# Mutational study of a minibinder against a *Denitrovibrio acetiphilus* thioesterase superfamily protein

The target was a thioesterase superfamily protein from *Denitrovibrio acetiphilus*, represented by this sequence: MNTGMILTRDVPLQIYAYDVDYMGIVHNIVYLRWLEKIRTDFLNEHYSITDAINTGISPIIAKTEMTYHRPVRITDRAFAHLKVEEIGRSKWVISMEIHVEGELYFRADQSGMFYDINKRRPARTPAHVRELFQQALASK

The starting design was an 89-residue minibinder: DIYYDIIYELVDKNFDDFDDLEVDIIEWEGKTLFLVFFDWYDEDGDRNEVFQEHRIVIDGGKIKFHVVNMEIFDSDHNVVYDADDVDMN

The site combined a largely nonpolar patch on the target's strands (I60, A62, G112, M113 and P122) with basic residues including R89, K91, K119, R121 and R124. The binder presented its own strands to this surface. Its first strand ran beside target R89, S90 and K91, its hydrophobic side chains covered the patch, and its acidic ones paired with arginines and lysines.

All structures and effects on binding were computed, not measured, and reflect a model's judgement of each predicted interface. Each mutation was made in the working design, meaning the best one so far, and compared with it.

## 1. F37→A

Binder F37, on the second strand, rested against R89 and S90 in a target loop. With F37→A, the design ranked higher than the start and became the working design.

Alanine still touched target R89 but no longer reached S90. Binder D24 lost its hydrogen bonds to the backbone of target residues 89–91, while binder D20 and E22 gained hydrogen bonds with R89, and binder L35 met target M113. The phenyl ring may have crowded the loop, so that removing it allowed a better fit.

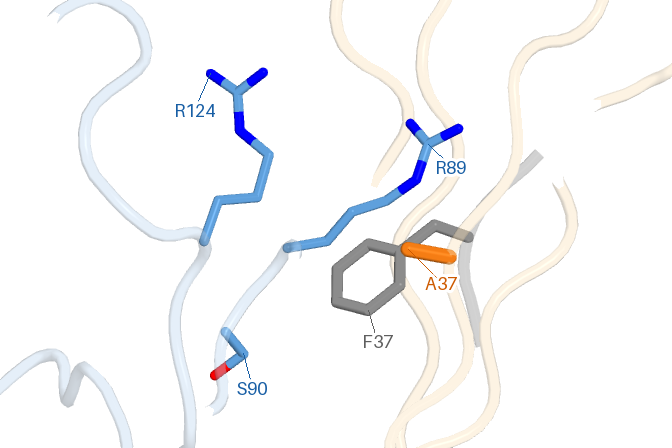
Binder F37→A beside target R89, S90 and R124, with the old side chain in gray, the new one in orange and target residues in blue. Throughout, dashed lines are the polar contacts of just the one model drawn; the text counts only contacts that most of the models share.

## 2. N69→W

The mutation N69→W put a large aromatic ring on the binder's fourth strand, where asparagine had lain against target R121. Predicted binding was essentially unchanged, and N69 was retained.

Tryptophan touched both R121 and P122 of the target. However, binder E53 lost contact with P122, as did binder L35 with target M113, so the added packing may simply have replaced packing elsewhere.

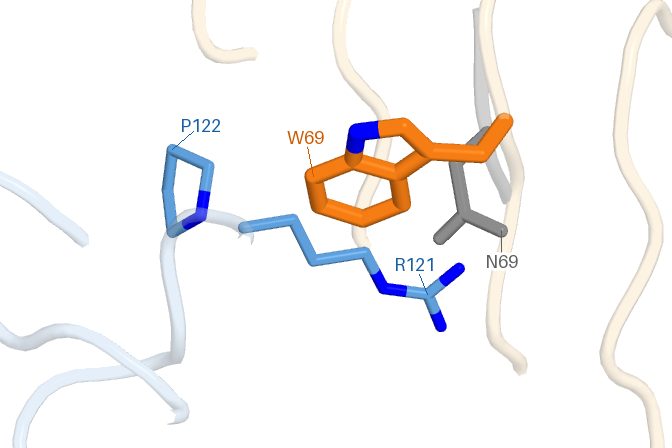
Binder N69→W with target R121 and P122.

## 3. E49→D

On the binder's third strand, E49 formed salt bridges with target R89, R124 and R130. E49→D kept the charge but shortened the side chain by a methylene group. This design scored below the working design and was set aside.

Aspartate still paired with R89 and R124, but not with R130. Negative charge alone was apparently insufficient, and glutamate's extra length probably placed the carboxylate better among the arginines.

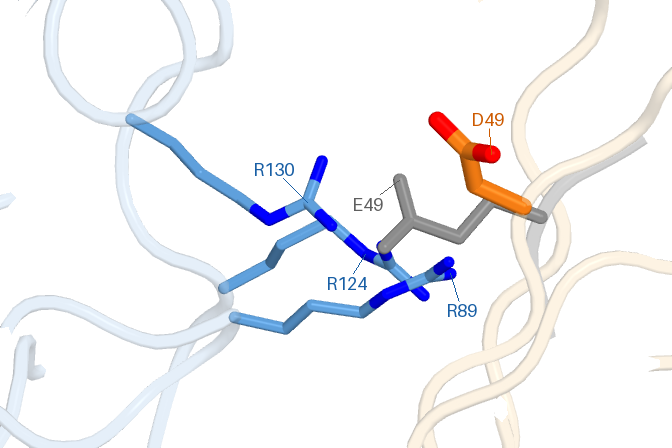
Binder E49→D with target R89, R124 and R130.

## 4. E22→A

Binder E22, on the first strand, lay along target R89, forming a salt bridge with its side chain and a hydrogen bond with its backbone. After E22→A, the design was far less likely to bind, by the model, and glutamate was kept.

The mutant could not be placed on the target with confidence, so its contacts could not be interpreted. Alanine supplies neither a charge nor a side-chain hydrogen bond, and these interactions may have helped to hold the strand against the loop.

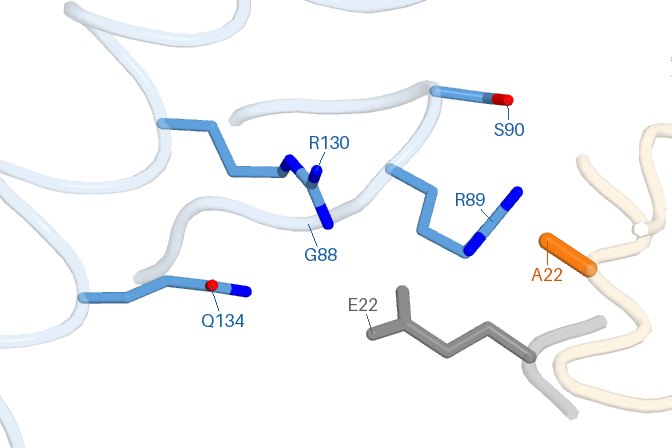
Binder E22→A with target G88, R89, S90, R130 and Q134.

## 5. W28→Y

Further along the first strand, binder W28 covered target I60, A62 and M113. The W28→Y design ranked about level with the working design and was not adopted.

Tyrosine contacted the same residues. A smaller aromatic ring thus seemed enough to cover this part of the nonpolar patch.

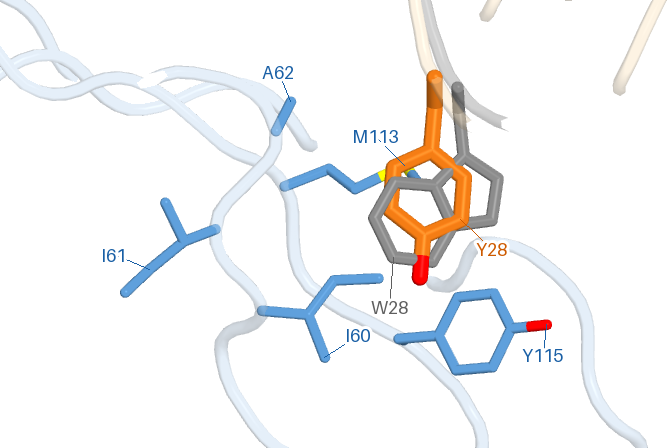
Binder W28→Y with target I60, I61, A62, M113 and Y115.

## 6. L35→N

Binder L35, on the second strand, sat against target M113 and P122. L35→N introduced a polar side chain of similar size. Predicted affinity hardly moved, and leucine stayed.

Asparagine lost M113, kept P122, and both touched and hydrogen-bonded to target S90. Binder D24 also regained its bond to the backbone of target K91. These polar gains plausibly offset the lost hydrophobic contact.

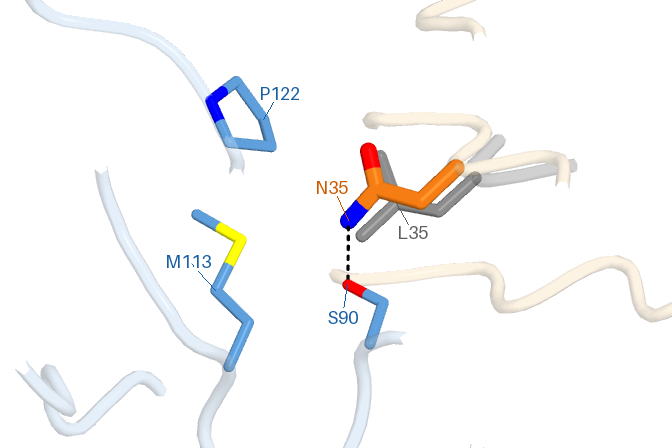
Binder L35→N with target S90, M113 and P122.

## 7. E22→Y

E22→Y replaced the binder glutamate that bonded to both the side chain and the backbone of target R89. The design ranked far lower than the working design and was discarded.

Tyrosine still leaned against R89, but made neither the salt bridge nor the hydrogen bond. Since a small and a large neutral residue had both fared poorly, the position probably depended on the carboxylate more than on bulk.

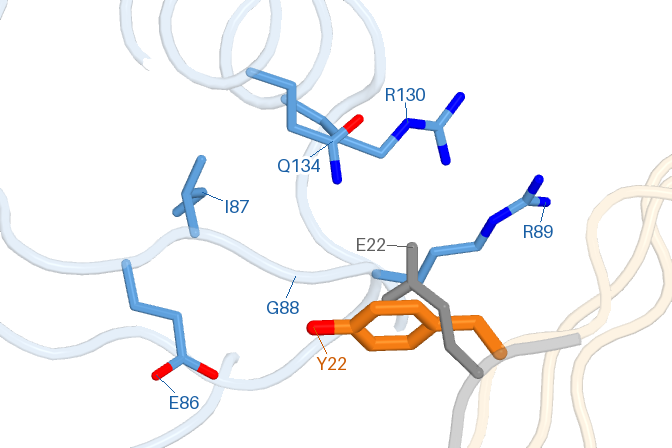
Binder E22→Y with target E86, I87, G88, R89, R130 and Q134.

## 8. A37→W

In the working design, binder A37 touched only target R89. With A37→W, predicted binding was greatly reduced, and the mutation was not carried forward.

Tryptophan reached target R89, S90 and R124 and hydrogen-bonded to S90. Meanwhile, binder E22 lost its bond to the R89 backbone, and binder F51 lost contact with target S90 and A123. The large ring appeared to make its contacts by displacing its neighbours, consistent with the earlier preference for alanine over phenylalanine.

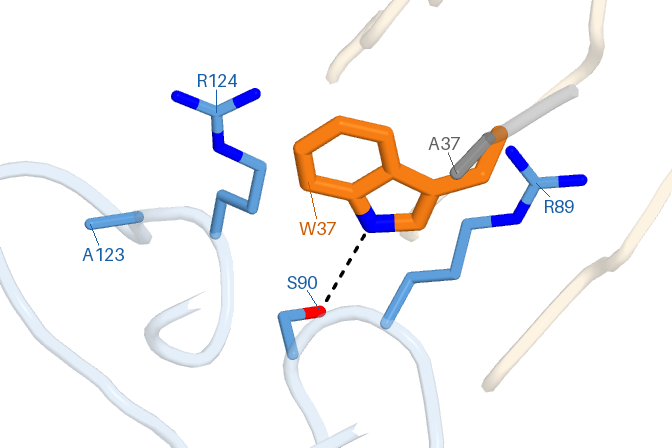
Binder A37→W with target R89, S90, A123 and R124.

## 9. E49→Q

E49→Q preserved the length of the binder side chain that bridged target R89, R124 and R130, but removed its charge. Predicted affinity decreased, so E49 remained.

Glutamine made only a hydrogen bond to R124. Binder E22 lost its bond to the R89 backbone, although binder D24 gained one to the backbone of target K91. Read alongside the aspartate result, this suggested that the position needed both charge and reach.

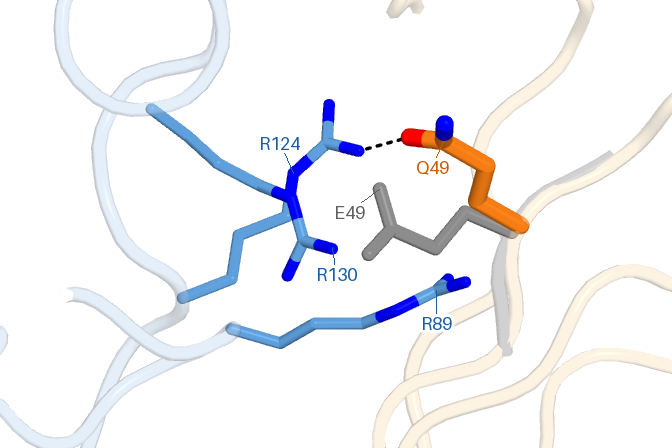
Binder E49→Q with target R89, R124 and R130.

## 10. E49→L

The same binder glutamate, paired with target R89, R124 and R130, was next made hydrophobic by E49→L. By the model, this design was less likely to bind than the working design, and it was dropped.

Leucine merely rested against R124. Binder D24 recovered its hydrogen bonds to the backbone of target residues 89–91, while binder E22 lost its bond to the R89 backbone. Nonpolar contact seemed a poor substitute for charge pairing among these arginines.

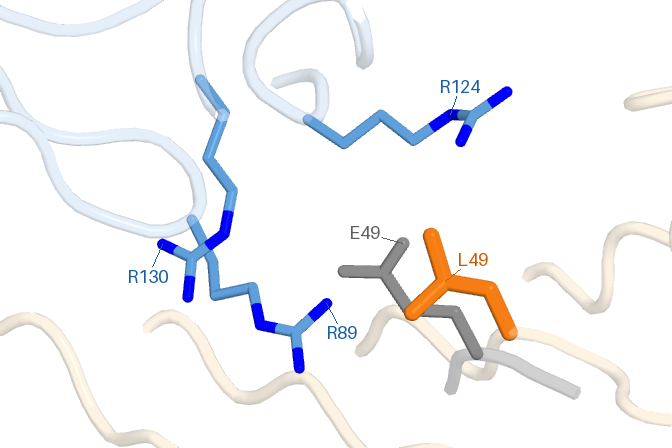
Binder E49→L with target R89, R124 and R130.

## 11. A37→G

A37→G removed the binder methyl group that touched target R89. The mutant scored above the working design and took its place.

The backbone of G37 now hydrogen-bonded to R89. Binder D24 settled against target G88 and R89 and bonded to the R89 backbone, while binder E22 lost its bond to that backbone and binder I26 lost contact with target K91. Glycine is usually unfavourable in a strand, but here it probably left room for the arginine to reach the binder's main chain. Smaller residues had consistently done better at this position.

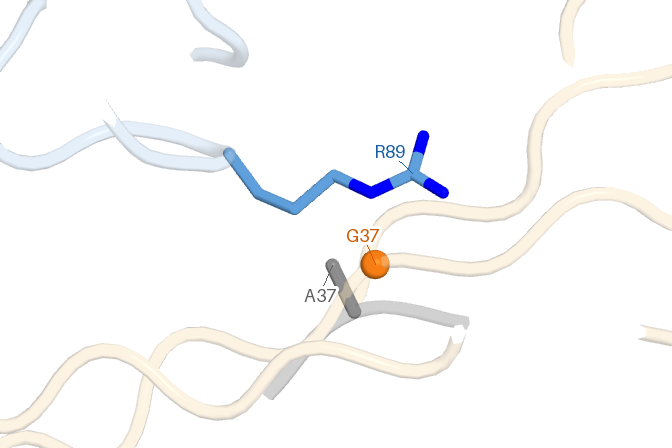
Binder A37→G with target R89.

## 12. L35→Y

With G37 in place, binder L35 contacted target S90, M113 and P122. The L35→Y design scored far below the working design and was rejected.

Tyrosine kept only P122. Binder D24 lost its packing against target G88 and R89, and binder I26 drew away from target A62. A restored bond from binder E22 to the R89 backbone, and a contact between binder H77 and target R124, did not compensate. Because asparagine had been tolerated, albeit alongside A37, size was a likelier cause than polarity.

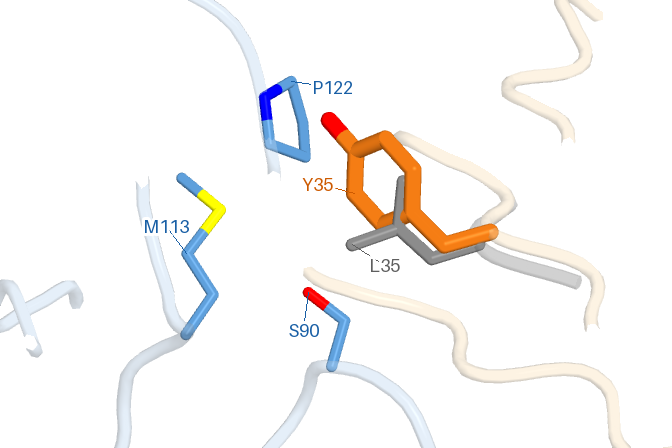
Binder L35→Y with target S90, M113 and P122.

## 13. I25→V

Binder I25, on the first strand, hydrogen-bonded to target K91 through its backbone. I25→V left predicted binding about the same, and isoleucine was retained.

Valine made the same bond, as might be expected of an interaction that did not involve the side chain.

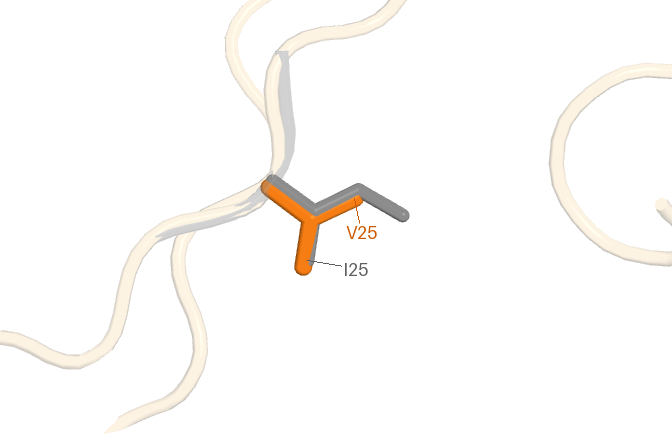
Binder I25→V, with no target residue close enough to be drawn.

## 14. H77→N

Binder H77 lay in a loop and only grazed target R124 and A127. With H77→N, the design ranked neither clearly higher nor lower, so histidine stayed.

Asparagine hydrogen-bonded to R124. Binder E22 exchanged a bond to target Q134 for one to the R89 backbone, binder I26 regained target K91, and binder D24 lost its contacts with target G88 and the R89 backbone. The gains and losses may have cancelled.

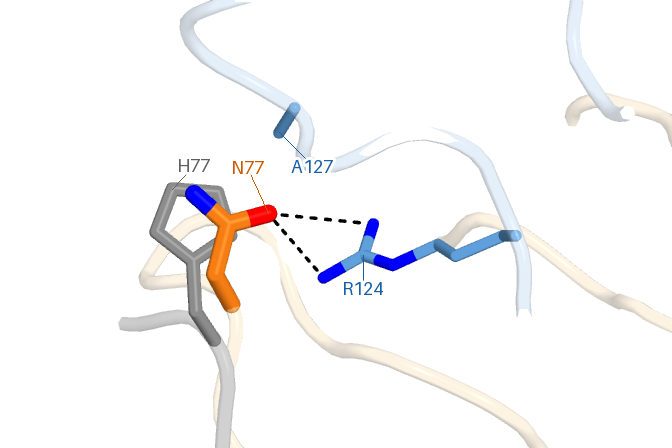
Binder H77→N with target R124 and A127.

## 15. E71→Q

On the fourth strand, binder E71 formed a salt bridge with target R121. Neutralising it with E71→Q had no clear effect on predicted affinity, and the working design was kept.

Glutamine lay against R121 without the charge pairing. Binder D82 and D84 also paired with this arginine in the working design, which may explain why E71 was easier to replace than E49.

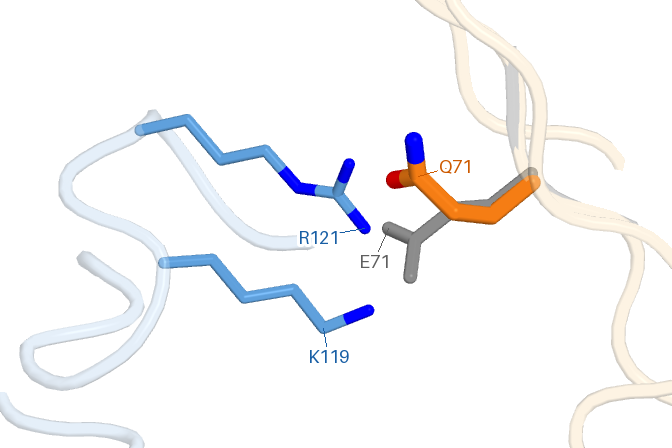
Binder E71→Q with target K119 and R121.

## 16. I25→Y

I25→Y placed an aromatic ring on the binder residue whose backbone bonded to target K91. The design scored about the same as the working design and was not taken forward.

The backbone bond persisted, and tyrosine added no contact with the target. Together with the valine result, this suggested that the side chain pointed away from the interface.

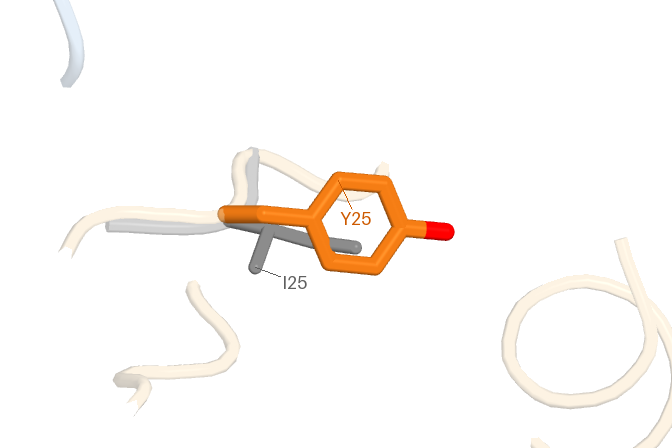
Binder I25→Y, with no target residue close enough to be drawn.

## The resulting design and the preferences of the site

The best design overall was design 11, which differed from the start only by F37→G, reached by way of alanine. It ranked far higher than the start, and its interface was predicted with confidence.

Its sequence was: DIYYDIIYELVDKNFDDFDDLEVDIIEWEGKTLFLVGFDWYDEDGDRNEVFQEHRIVIDGGKIKFHVVNMEIFDSDHNVVYDADDVDMN

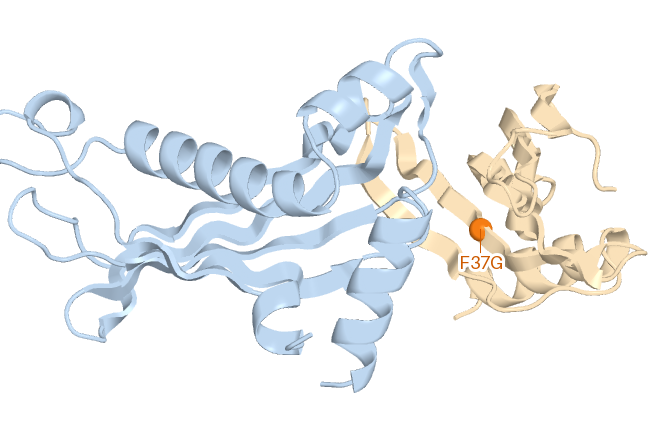
The final complex, with the target in pale blue, the binder in pale orange and the changed position, 37, marked by orange spheres.

The predictions favoured a binder that left room for target R89 and surrounded it with acidic groups. Binder position 37 did best as glycine, followed by alanine, while aromatic rings were disfavoured. Glutamate was preferred at binder position 49, facing target R89 and R124, over shorter or neutral replacements. It was strongly preferred to alanine or tyrosine at position 22, where it finally lay along target R89 and bonded to Q134.

Binder I26, W28, L33 and L35 covered the nonpolar patch around target M113, and binder F51 lay against the R89 loop and target residues 122–124. Of these, only positions 28 and 35 were varied: the first accepted either tryptophan or tyrosine, and the second a medium-sized leucine or asparagine. Binder position 25 contributed through its backbone, and the mutations tried at 69, 71 and 77 made little difference. Above all, the predictions favoured keeping E22 and E49 and avoiding bulky rings at binder positions 35 and 37, even where a ring made new contacts of its own.